# Mutating an antibody Fv against an ASCH domain-containing protein

Target, an ASCH domain-containing protein from Rothia nasimurium: MKALLNGQKTATSSLYRHYVESGEDLPGVGQTELVIDSAGQPVCLLETTRVELVEAHDVTDEFVRAEGEGFDSWDEWWRAHRDFWSQGDEGMPVTPKDLVVCQWVKLVAP

Starting Fv, with heavy chain (HC) and light chain (LC) each numbered sequentially: VH: EVQLVESGGGLVQPGGSLRLSCAASGFSITDYAIHWVRKAPGKGLEWVARIIPYNGNTRYADSVKGRFTISADTSKNTAYLQMNSLRAEDTAVYYCSRVISSSDDDLDYWGQGTLVTVSS VL: DIQMTQSPSSLSASVGDRVTITCRASQDIGDDLAWYQEKPGKAPKLLIYSADTLASGVPSRFSGSRSGTDFTLTISSLQPEDFATYYCQQLYGRKMTFGQGTKVEIK

Structure prediction before any mutation:
């Protein structure tokens, strides 16, 4: 949250299979989203500027740094995200072959 | 019930062309990356190419780059490998494979393979 | 490119034996390694991914481990259906590469 508001976080990633399972479309370039906190309060408005679908091993260091989560390398990013995706979501198996939605965003309004 | 079926293999002379097909059933190819992997006689497995059919993104091994083209027709749920300027060292069984990414299934899926023989 | 050096190239073993196969990566690849089983006339079958995670439906006699850039596939008690060729595959790089294979033969 704080990294979004100070501009450190300009990208986010998610597993493509979640879109497949839910049937939702990927984010569109130009699409805006309202970010809310856990209490339901508006935090900021984001606009999607770029969307890529890649295998996890093709995620670039540029994207990793743009996520603003404190990772400096793909290796750090991958280990953290593999652990997050494989544990917190009922043990979804993930490998570097899995498809990742890389979404670039810009802050439109606080 | 997930299946991948390769076809289009055969005998071809050096310099010739051949198109392989990978017909998928039990899933939509737009949901996964599709890979081609080959096994030459007396040799090990070699990755050849990959496509993400949703957006058409491709990647090739150096040994085939410029000669092979991977593609997909999502309306037919089929991936293709167009092989041009074939060489004797391209002789192999060619497999297509789906990347593991289903929620309850952590297996890669492979077809049975199709044999390509390049011989003068 | 990341090279995988697999050893031995072949081995002979009896049913019930403990079998160990190794791969060494030419650089640090973390845990991003898979093991495959190949039998004549059949497509390769995934056994292990992420270095030590057993794929669904694979018997528990198969296990994987990592020490630095050295990876090990172990079959704790060899069964008749385990006579096959085994490959490691690195998943870390943009281009996937396989080890040259280890043929496990009946003694």
């Amino acid at each position: 949250m704080k990294a979004l508001l100070n501009g450190q976080k300009t990208a986010t990633s998610s597993l493509y299979r979640h879109y497949v399972e839910s049937g939702e479309d990927l984010p569109g370039v130009g699409q805006t989203e309202l970010v809310i906190d856990s209490a339901g309060q508006p935090v900021c408005l984001l606009e999607t500027t770029r969307v890529e679908l890649v295998e996890a091993h093709d995620v670039t260091d540029e994207f990793v740094r743009a996520e603003g989560e404190g990772f400096d390398s793909w290796d750090e990013w991958w280990r953290a995200h593999r652990d997050f995706w494989s544990q917190g979501d009922e043990g979804m198996p993930v490998t570097p072959k899995d498809l990742v939605v890389c979404q670039w965003v810009k802050l439109v309004a606080p | 019930e997930v299946q991948l079926v390769e076809s289009g293999g055969g005998l071809v002379q050096p310099g010739g062309s051949l198109r392989l097909s990978c017909a998928a059933s039990g899933f939509s190819i737009t949901d996964y990356a599709i890979h081609w992997v080959r096994k030459a006689p007396g040799k090990g497995l070699e990755w050849v190419a990959r496509i993400i059919p949703y957006n058409g993104n491709t990647r090739y091994a150096d040994s085939v780059k410029g000669r092979f083209t991977i593609s997909a027709d999502t309306s037919k749920n089929t991936a293709y490998l167009q092989m041009n300027s074939l060489r004797a060292e391209d002789t192999a069984v060619y497999y297509c494979s789906r990347v593991i990414s289903s929620s309850d299934d952590d297996l890669d899926y492979w077809g049975q393979g199709t044999l390509v023989t390049v011989s003068s | 490119d990341i090279q995988m050096t697999q050893s031995p190239s072949s081995l002979s073993a009896s049913v019930g034996d403990r079998v160990t196969i190794t791969c060494r990566a030419s650089q640090d690849i973390g845990d991003d390694l898979a093991w495959y089983q190949e039998k004549p006339g059949k497509a390769p079958k995934l056994l292990i991914y992420s270095a030590d995670t057993l794929a669904s439906g694979v018997p528990s006699r198969f296990s994987g481990s990592r020490s630095g850039t050295d990876f090990t596939l172990t079959i704790s008690s060899l069964q008749p259906e385990d006579f096959a060729t085994y490959y490691c595959q690195q998943l870390y790089g943009r281009k996937m590469t396989f080890g040259q294979g280890t043929k496990v033969e009946i003694k």

All structures and binding changes here are computational predictions, not experimental observations.

## LC Q89→E and LC R94→Y

This pair of CDR-L3 mutations ranks far higher than the starting design. LC Q89 hydrogen-bonds to target K97, and glutamate turns that link into a salt bridge. LC Y94 gives up the arginine's salt bridge with target D58 and packs against target H57. Either change could account for the gain, and both enter the baseline.

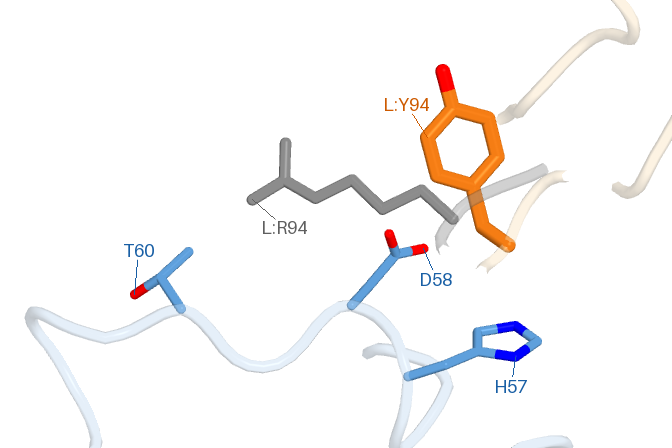
LC R94→Y near target H57, D58 and T60, with the old side chain gray, the new one orange and target residues blue. The close-ups each come from a single predicted structure, whose polar contacts are dashed; the text goes by what most predictions agree on, which may be fewer bonds.

## LC S50→R and LC E89→V

The mutant ranks far lower than the baseline, and the model cannot place it reliably. In CDR-L2, LC S50 only grazes the target's P93–T95 loop, leaving arginine's fit there uncertain. Valine cannot keep the LC E89 salt bridge and may leave target K97 without a countercharge.

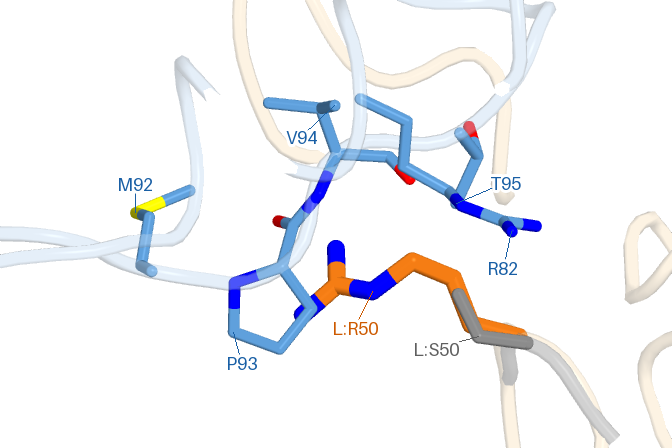
LC S50→R overlaid on the baseline pose, near target R82 and M92–T95.

## HC R59→K and HC S101→R

Together these mutations are expected to hurt. In CDR-H2, HC R59 forms a salt bridge with target D58, which the shorter lysine hardly reaches. In CDR-H3, HC S101 brushes target R17, M92 and D98, while arginine brushes only the like-charged R17. LC L91 and M96 also lose contact with target H57.

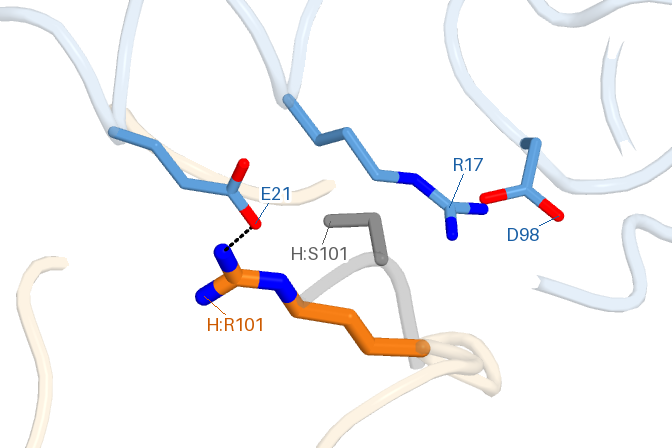
HC S101→R with target R17, E21 and D98.

## HC A33→L and LC D31→K

A large drop in rank follows, with no dependable pose. HC A33 in CDR-H1 sits against target E55, where leucine may be too bulky. LC D31 in CDR-L1 forms a salt bridge with target R82, so lysine would swap attraction for repulsion. Either could be responsible.

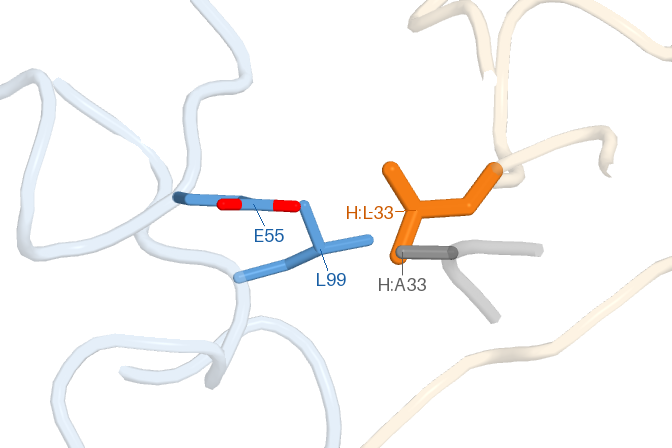
HC A33→L with target E55 and L99.

## LC D32→L

This CDR-L1 mutant ranks about level with the baseline. Leucine loses the aspartate's hydrogen bond to target W78, keeps its packing on W78 and P96, and reaches W74. Elsewhere, HC S102 gains hydrogen bonds and LC M96 leaves target H57. The gains and losses seem to cancel, and LC D32 stays.

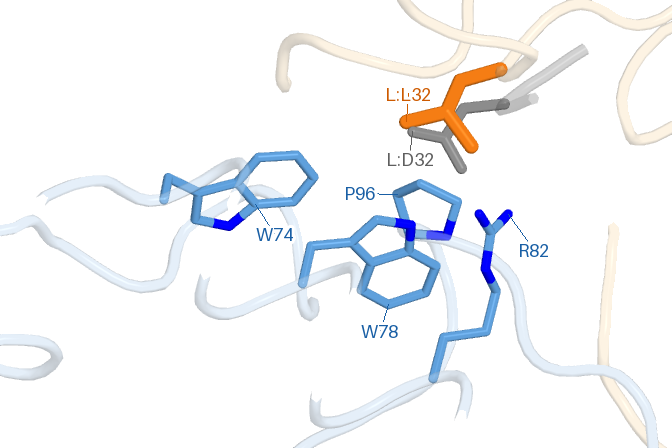
LC D32→L among target W74, W78, R82 and P96.

## HC S102→A and HC S103→P

These CDR-H3 mutations leave the rank essentially unchanged. HC position 102 has only glancing contacts as either residue. Proline replaces the hydrogen bond from HC S103 to target E21 with packing on R17 and E21, apparently an even trade, while LC R66 nears the like-charged target R79. Neither mutation is kept.

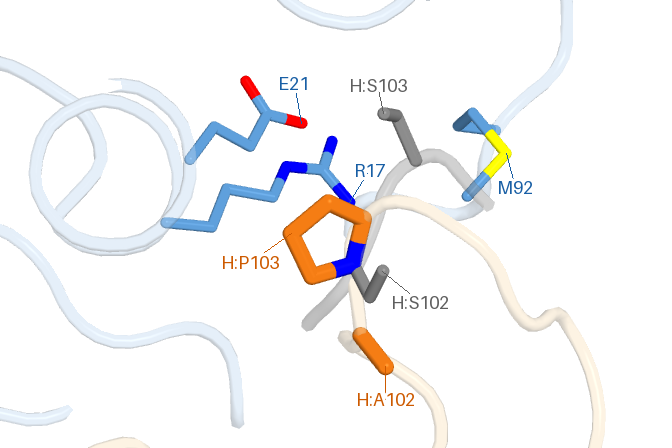
HC S102→A and S103→P beside target R17, E21 and M92.

## HC D31→N and LC E89→Q

The pair ranks lower. LC Q89 scarcely contacts target K97, so the salt bridge is gone. In CDR-H1, HC position 31 shifts from target V20 to Y16, and HC T30, I52 and N55 lose contacts with target Y16, L99 and L53, respectively. The missing charge pair is a plausible cause, though it is not tested alone.

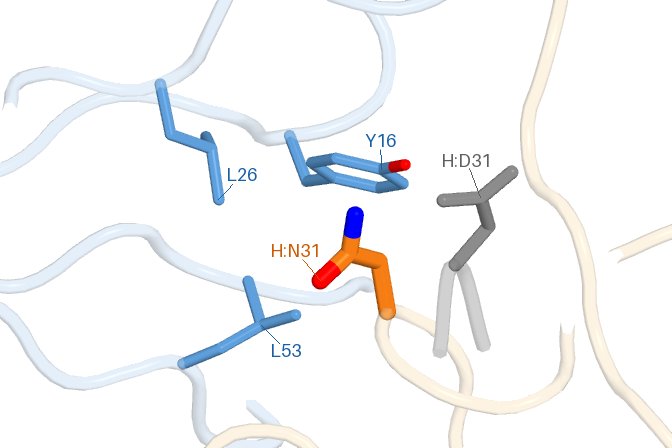
HC D31→N near target Y16, L26 and L53, with the baseline overlaid on the mutant's pose.

## LC Y92→I

Isoleucine at this CDR-L3 position is expected to hurt. LC Y92 packs on target W74 and D75 and hydrogen-bonds to D75, whereas isoleucine keeps only the W74 contact. LC L91 and M96 also let go of target H57, and new backbone hydrogen bonds from HC S102 do not compensate. Hydrophobicity alone seems insufficient here.

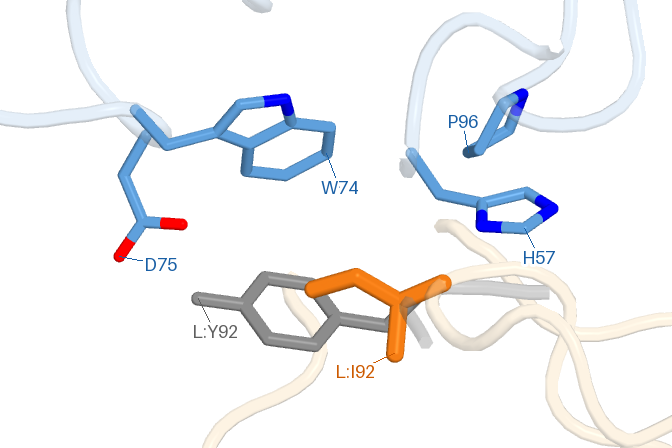
LC Y92→I with target H57, W74, D75 and P96.

## LC Y92→D

With aspartate at the same position, the mutant ranks far lower. The tyrosine's packing and hydrogen bond disappear, and a negative charge now sits close to target D75. LC L91 and Y94 lose their hold on target H57. Repulsion on top of lost packing probably explains why aspartate fares worse than isoleucine.

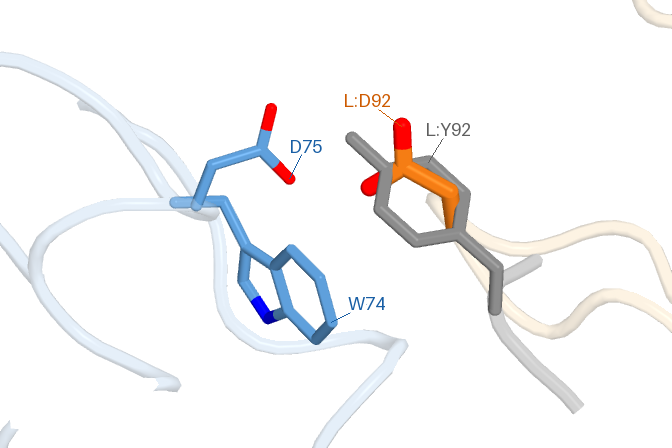
LC Y92→D next to target W74 and D75.

## LC S50→M and LC G93→S

This combination is expected to help, and it becomes the baseline. Where LC S50 only skims the target, methionine's long, flexible side chain packs on target R82, T95 and P96. In CDR-L3, serine loses the backbone hydrogen bond that LC G93 makes to target H57. The added packing is the likelier source of the gain, but neither mutation is isolated.

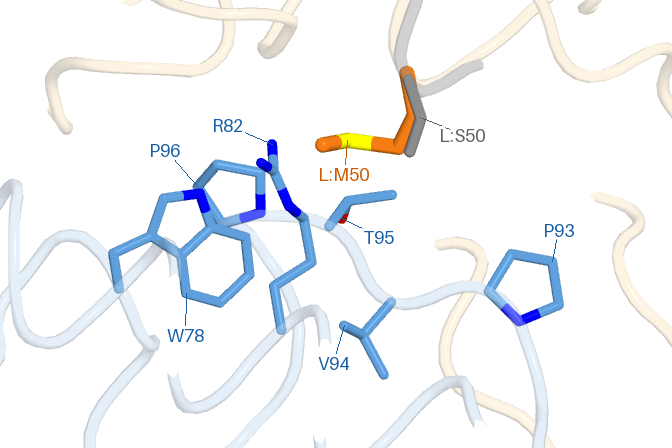
LC S50→M with target W78, R82 and P93–P96.

## HC V99→Y

Tyrosine at this CDR-H3 position makes no appreciable difference to the rank. It packs against target K97, as valine does, and extends to D98. The site appears to have room for a ring without rewarding it, so HC V99 remains.

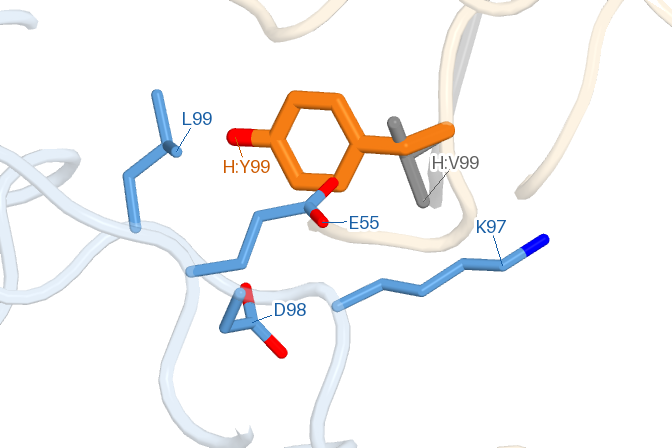
HC V99→Y near target E55, K97, D98 and L99.

## HC I100→G

The glycine mutant ranks higher and is carried forward. This CDR-H3 position makes little contact either way: isoleucine grazes target T95, and glycine grazes D98. Its neighbor HC S101, however, gains a hydrogen bond to target R17 and a backbone hydrogen bond to D98. Glycine's flexibility probably lets the loop settle into that arrangement.

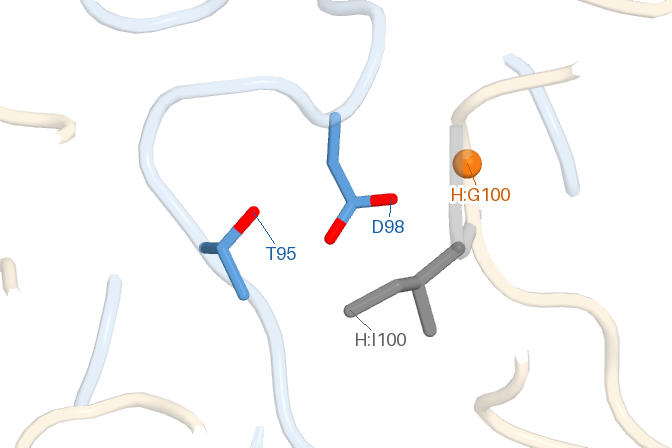
HC I100→G beside target T95 and D98.

## HC I52→E

This CDR-H2 mutation is expected to hurt badly, and no trustworthy pose emerges. HC I52 packs on target L53, V54 and L99, a hydrophobic patch of strand residues. Glutamate would likely be costly to bury there, and the acidic target E55 and D58 lie nearby.

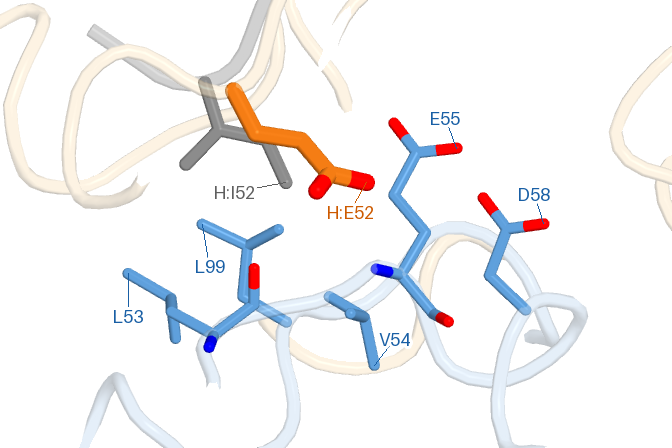
HC I52→E overlaid on the baseline pose, near target L53, V54, E55, D58 and L99.

## HC Y54→S and HC G100→P

The double mutant ranks below the baseline. In CDR-H2, the HC Y54 ring packs on target L26 and L53, while serine merely brushes Y16 and L53. HC P100 finds no lasting contact, and HC S101 loses its hydrogen bonds to target R17 and D98. HC S102 gains contacts with target E21 and M92 as HC S103 loses a backbone bond to E21. Lost packing and a stiffer loop may both contribute.

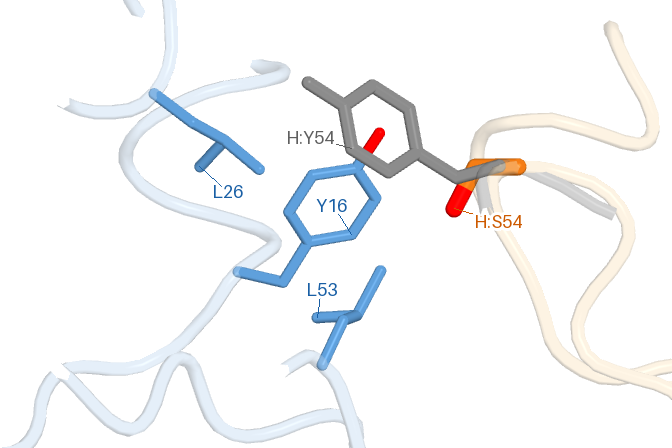
HC Y54→S with target Y16, L26 and L53.

## HC D31→N and LC M96→L

These mutations are expected neither to help nor to hurt, and are not kept. Asparagine packs on target V20 just as aspartate does. In CDR-L3, leucine keeps the methionine's contact with target K97 but misses H57. The apparent tolerance of HC N31 points toward LC E89→Q as the cause of that earlier pair's decline.

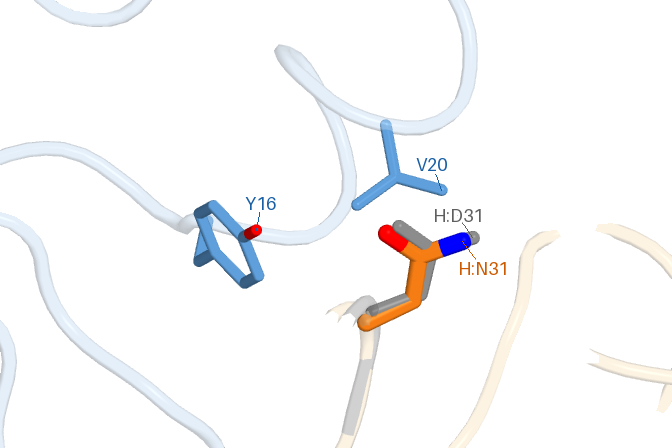
HC D31→N with target Y16 and V20.

## LC G30→Y and LC M96→L

The rank stays about the same, so the baseline stands. LC G30 in CDR-L1 has no stable contact, whereas tyrosine hydrogen-bonds to target D75 and packs on D75 and R79. LC L96 again retains target K97 and loses H57. The contacts do not explain why the tyrosine brings no net gain.

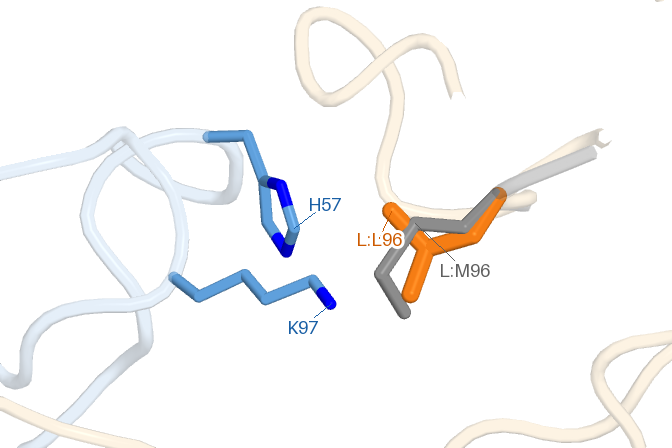
LC M96→L with target H57 and K97.

## HC D31→N and LC Y94→R

This mutant ranks lower. HC N31 still packs on target V20, and LC R94 packs on target H57 as tyrosine does, without recovering its original salt bridge to D58. HC S103 loses a hydrogen bond to target E21. Since HC N31 appears in a neutral mutant, the arginine is the likelier cause, perhaps because a ring fits histidine better.

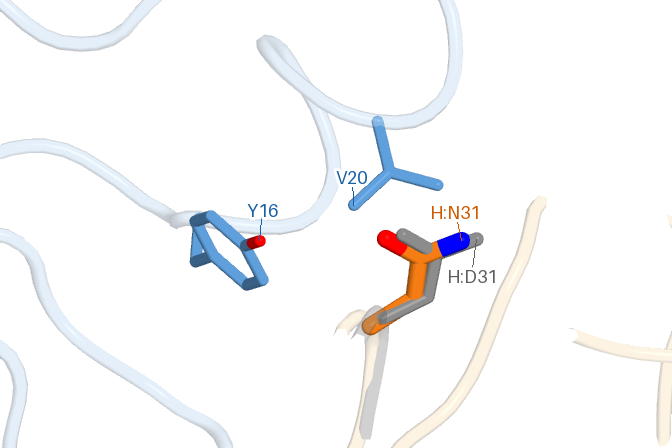
HC D31→N alongside target Y16 and V20.

## Final design and what the target wants

The best design carries HC I100→G and LC S50→M, Q89→E, G93→S and R94→Y. It ranks far higher than the start, with a confidently predicted interface.

Final sequence: VH: EVQLVESGGGLVQPGGSLRLSCAASGFSITDYAIHWVRKAPGKGLEWVARIIPYNGNTRYADSVKGRFTISADTSKNTAYLQMNSLRAEDTAVYYCSRVGSSSDDDLDYWGQGTLVTVSS VL: DIQMTQSPSSLSASVGDRVTITCRASQDIGDDLAWYQEKPGKAPKLLIYMADTLASGVPSRFSGSRSGTDFTLTISSLQPEDFATYYCEQLYSYKMTFGQGTKVEIK

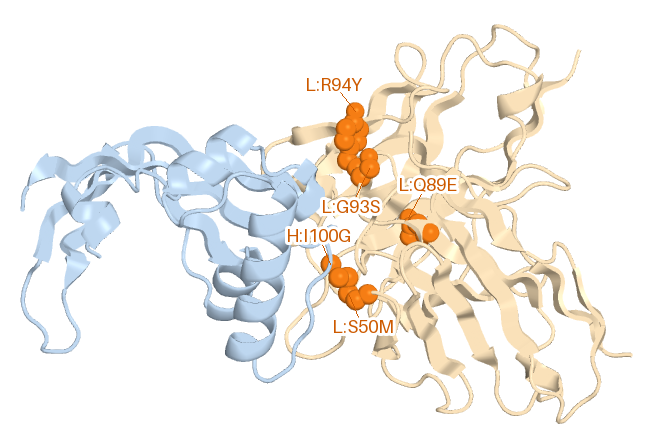
The final complex, with the target pale blue, the Fv pale orange and side chains that differ from the start as orange spheres.

The predictions favor matched charges: LC E89 for target K97, LC D31 for target R82, and HC R50 and R59 for the acidic target E55 and D58. They favor a hydrophobic side chain at HC 52 against target L53, V54 and L99, and a tyrosine at LC 92 that both packs on target W74 and hydrogen-bonds to D75. Glycine at HC 100 appears to let HC S101 reach target R17 and D98.

With support only from paired mutations, they also favor rings at HC 54 and LC 94, methionine at LC 50 against target T95 and P96, and a small residue at HC 33.

The clearest things to avoid are acidic residues at HC 52 and LC 92. Mutants that remove the charge at LC 89 or reverse it at LC 31 also rank lower. Extra contacts at LC 30, LC 32 and HC 99 bring no predicted benefit in the mutants tried.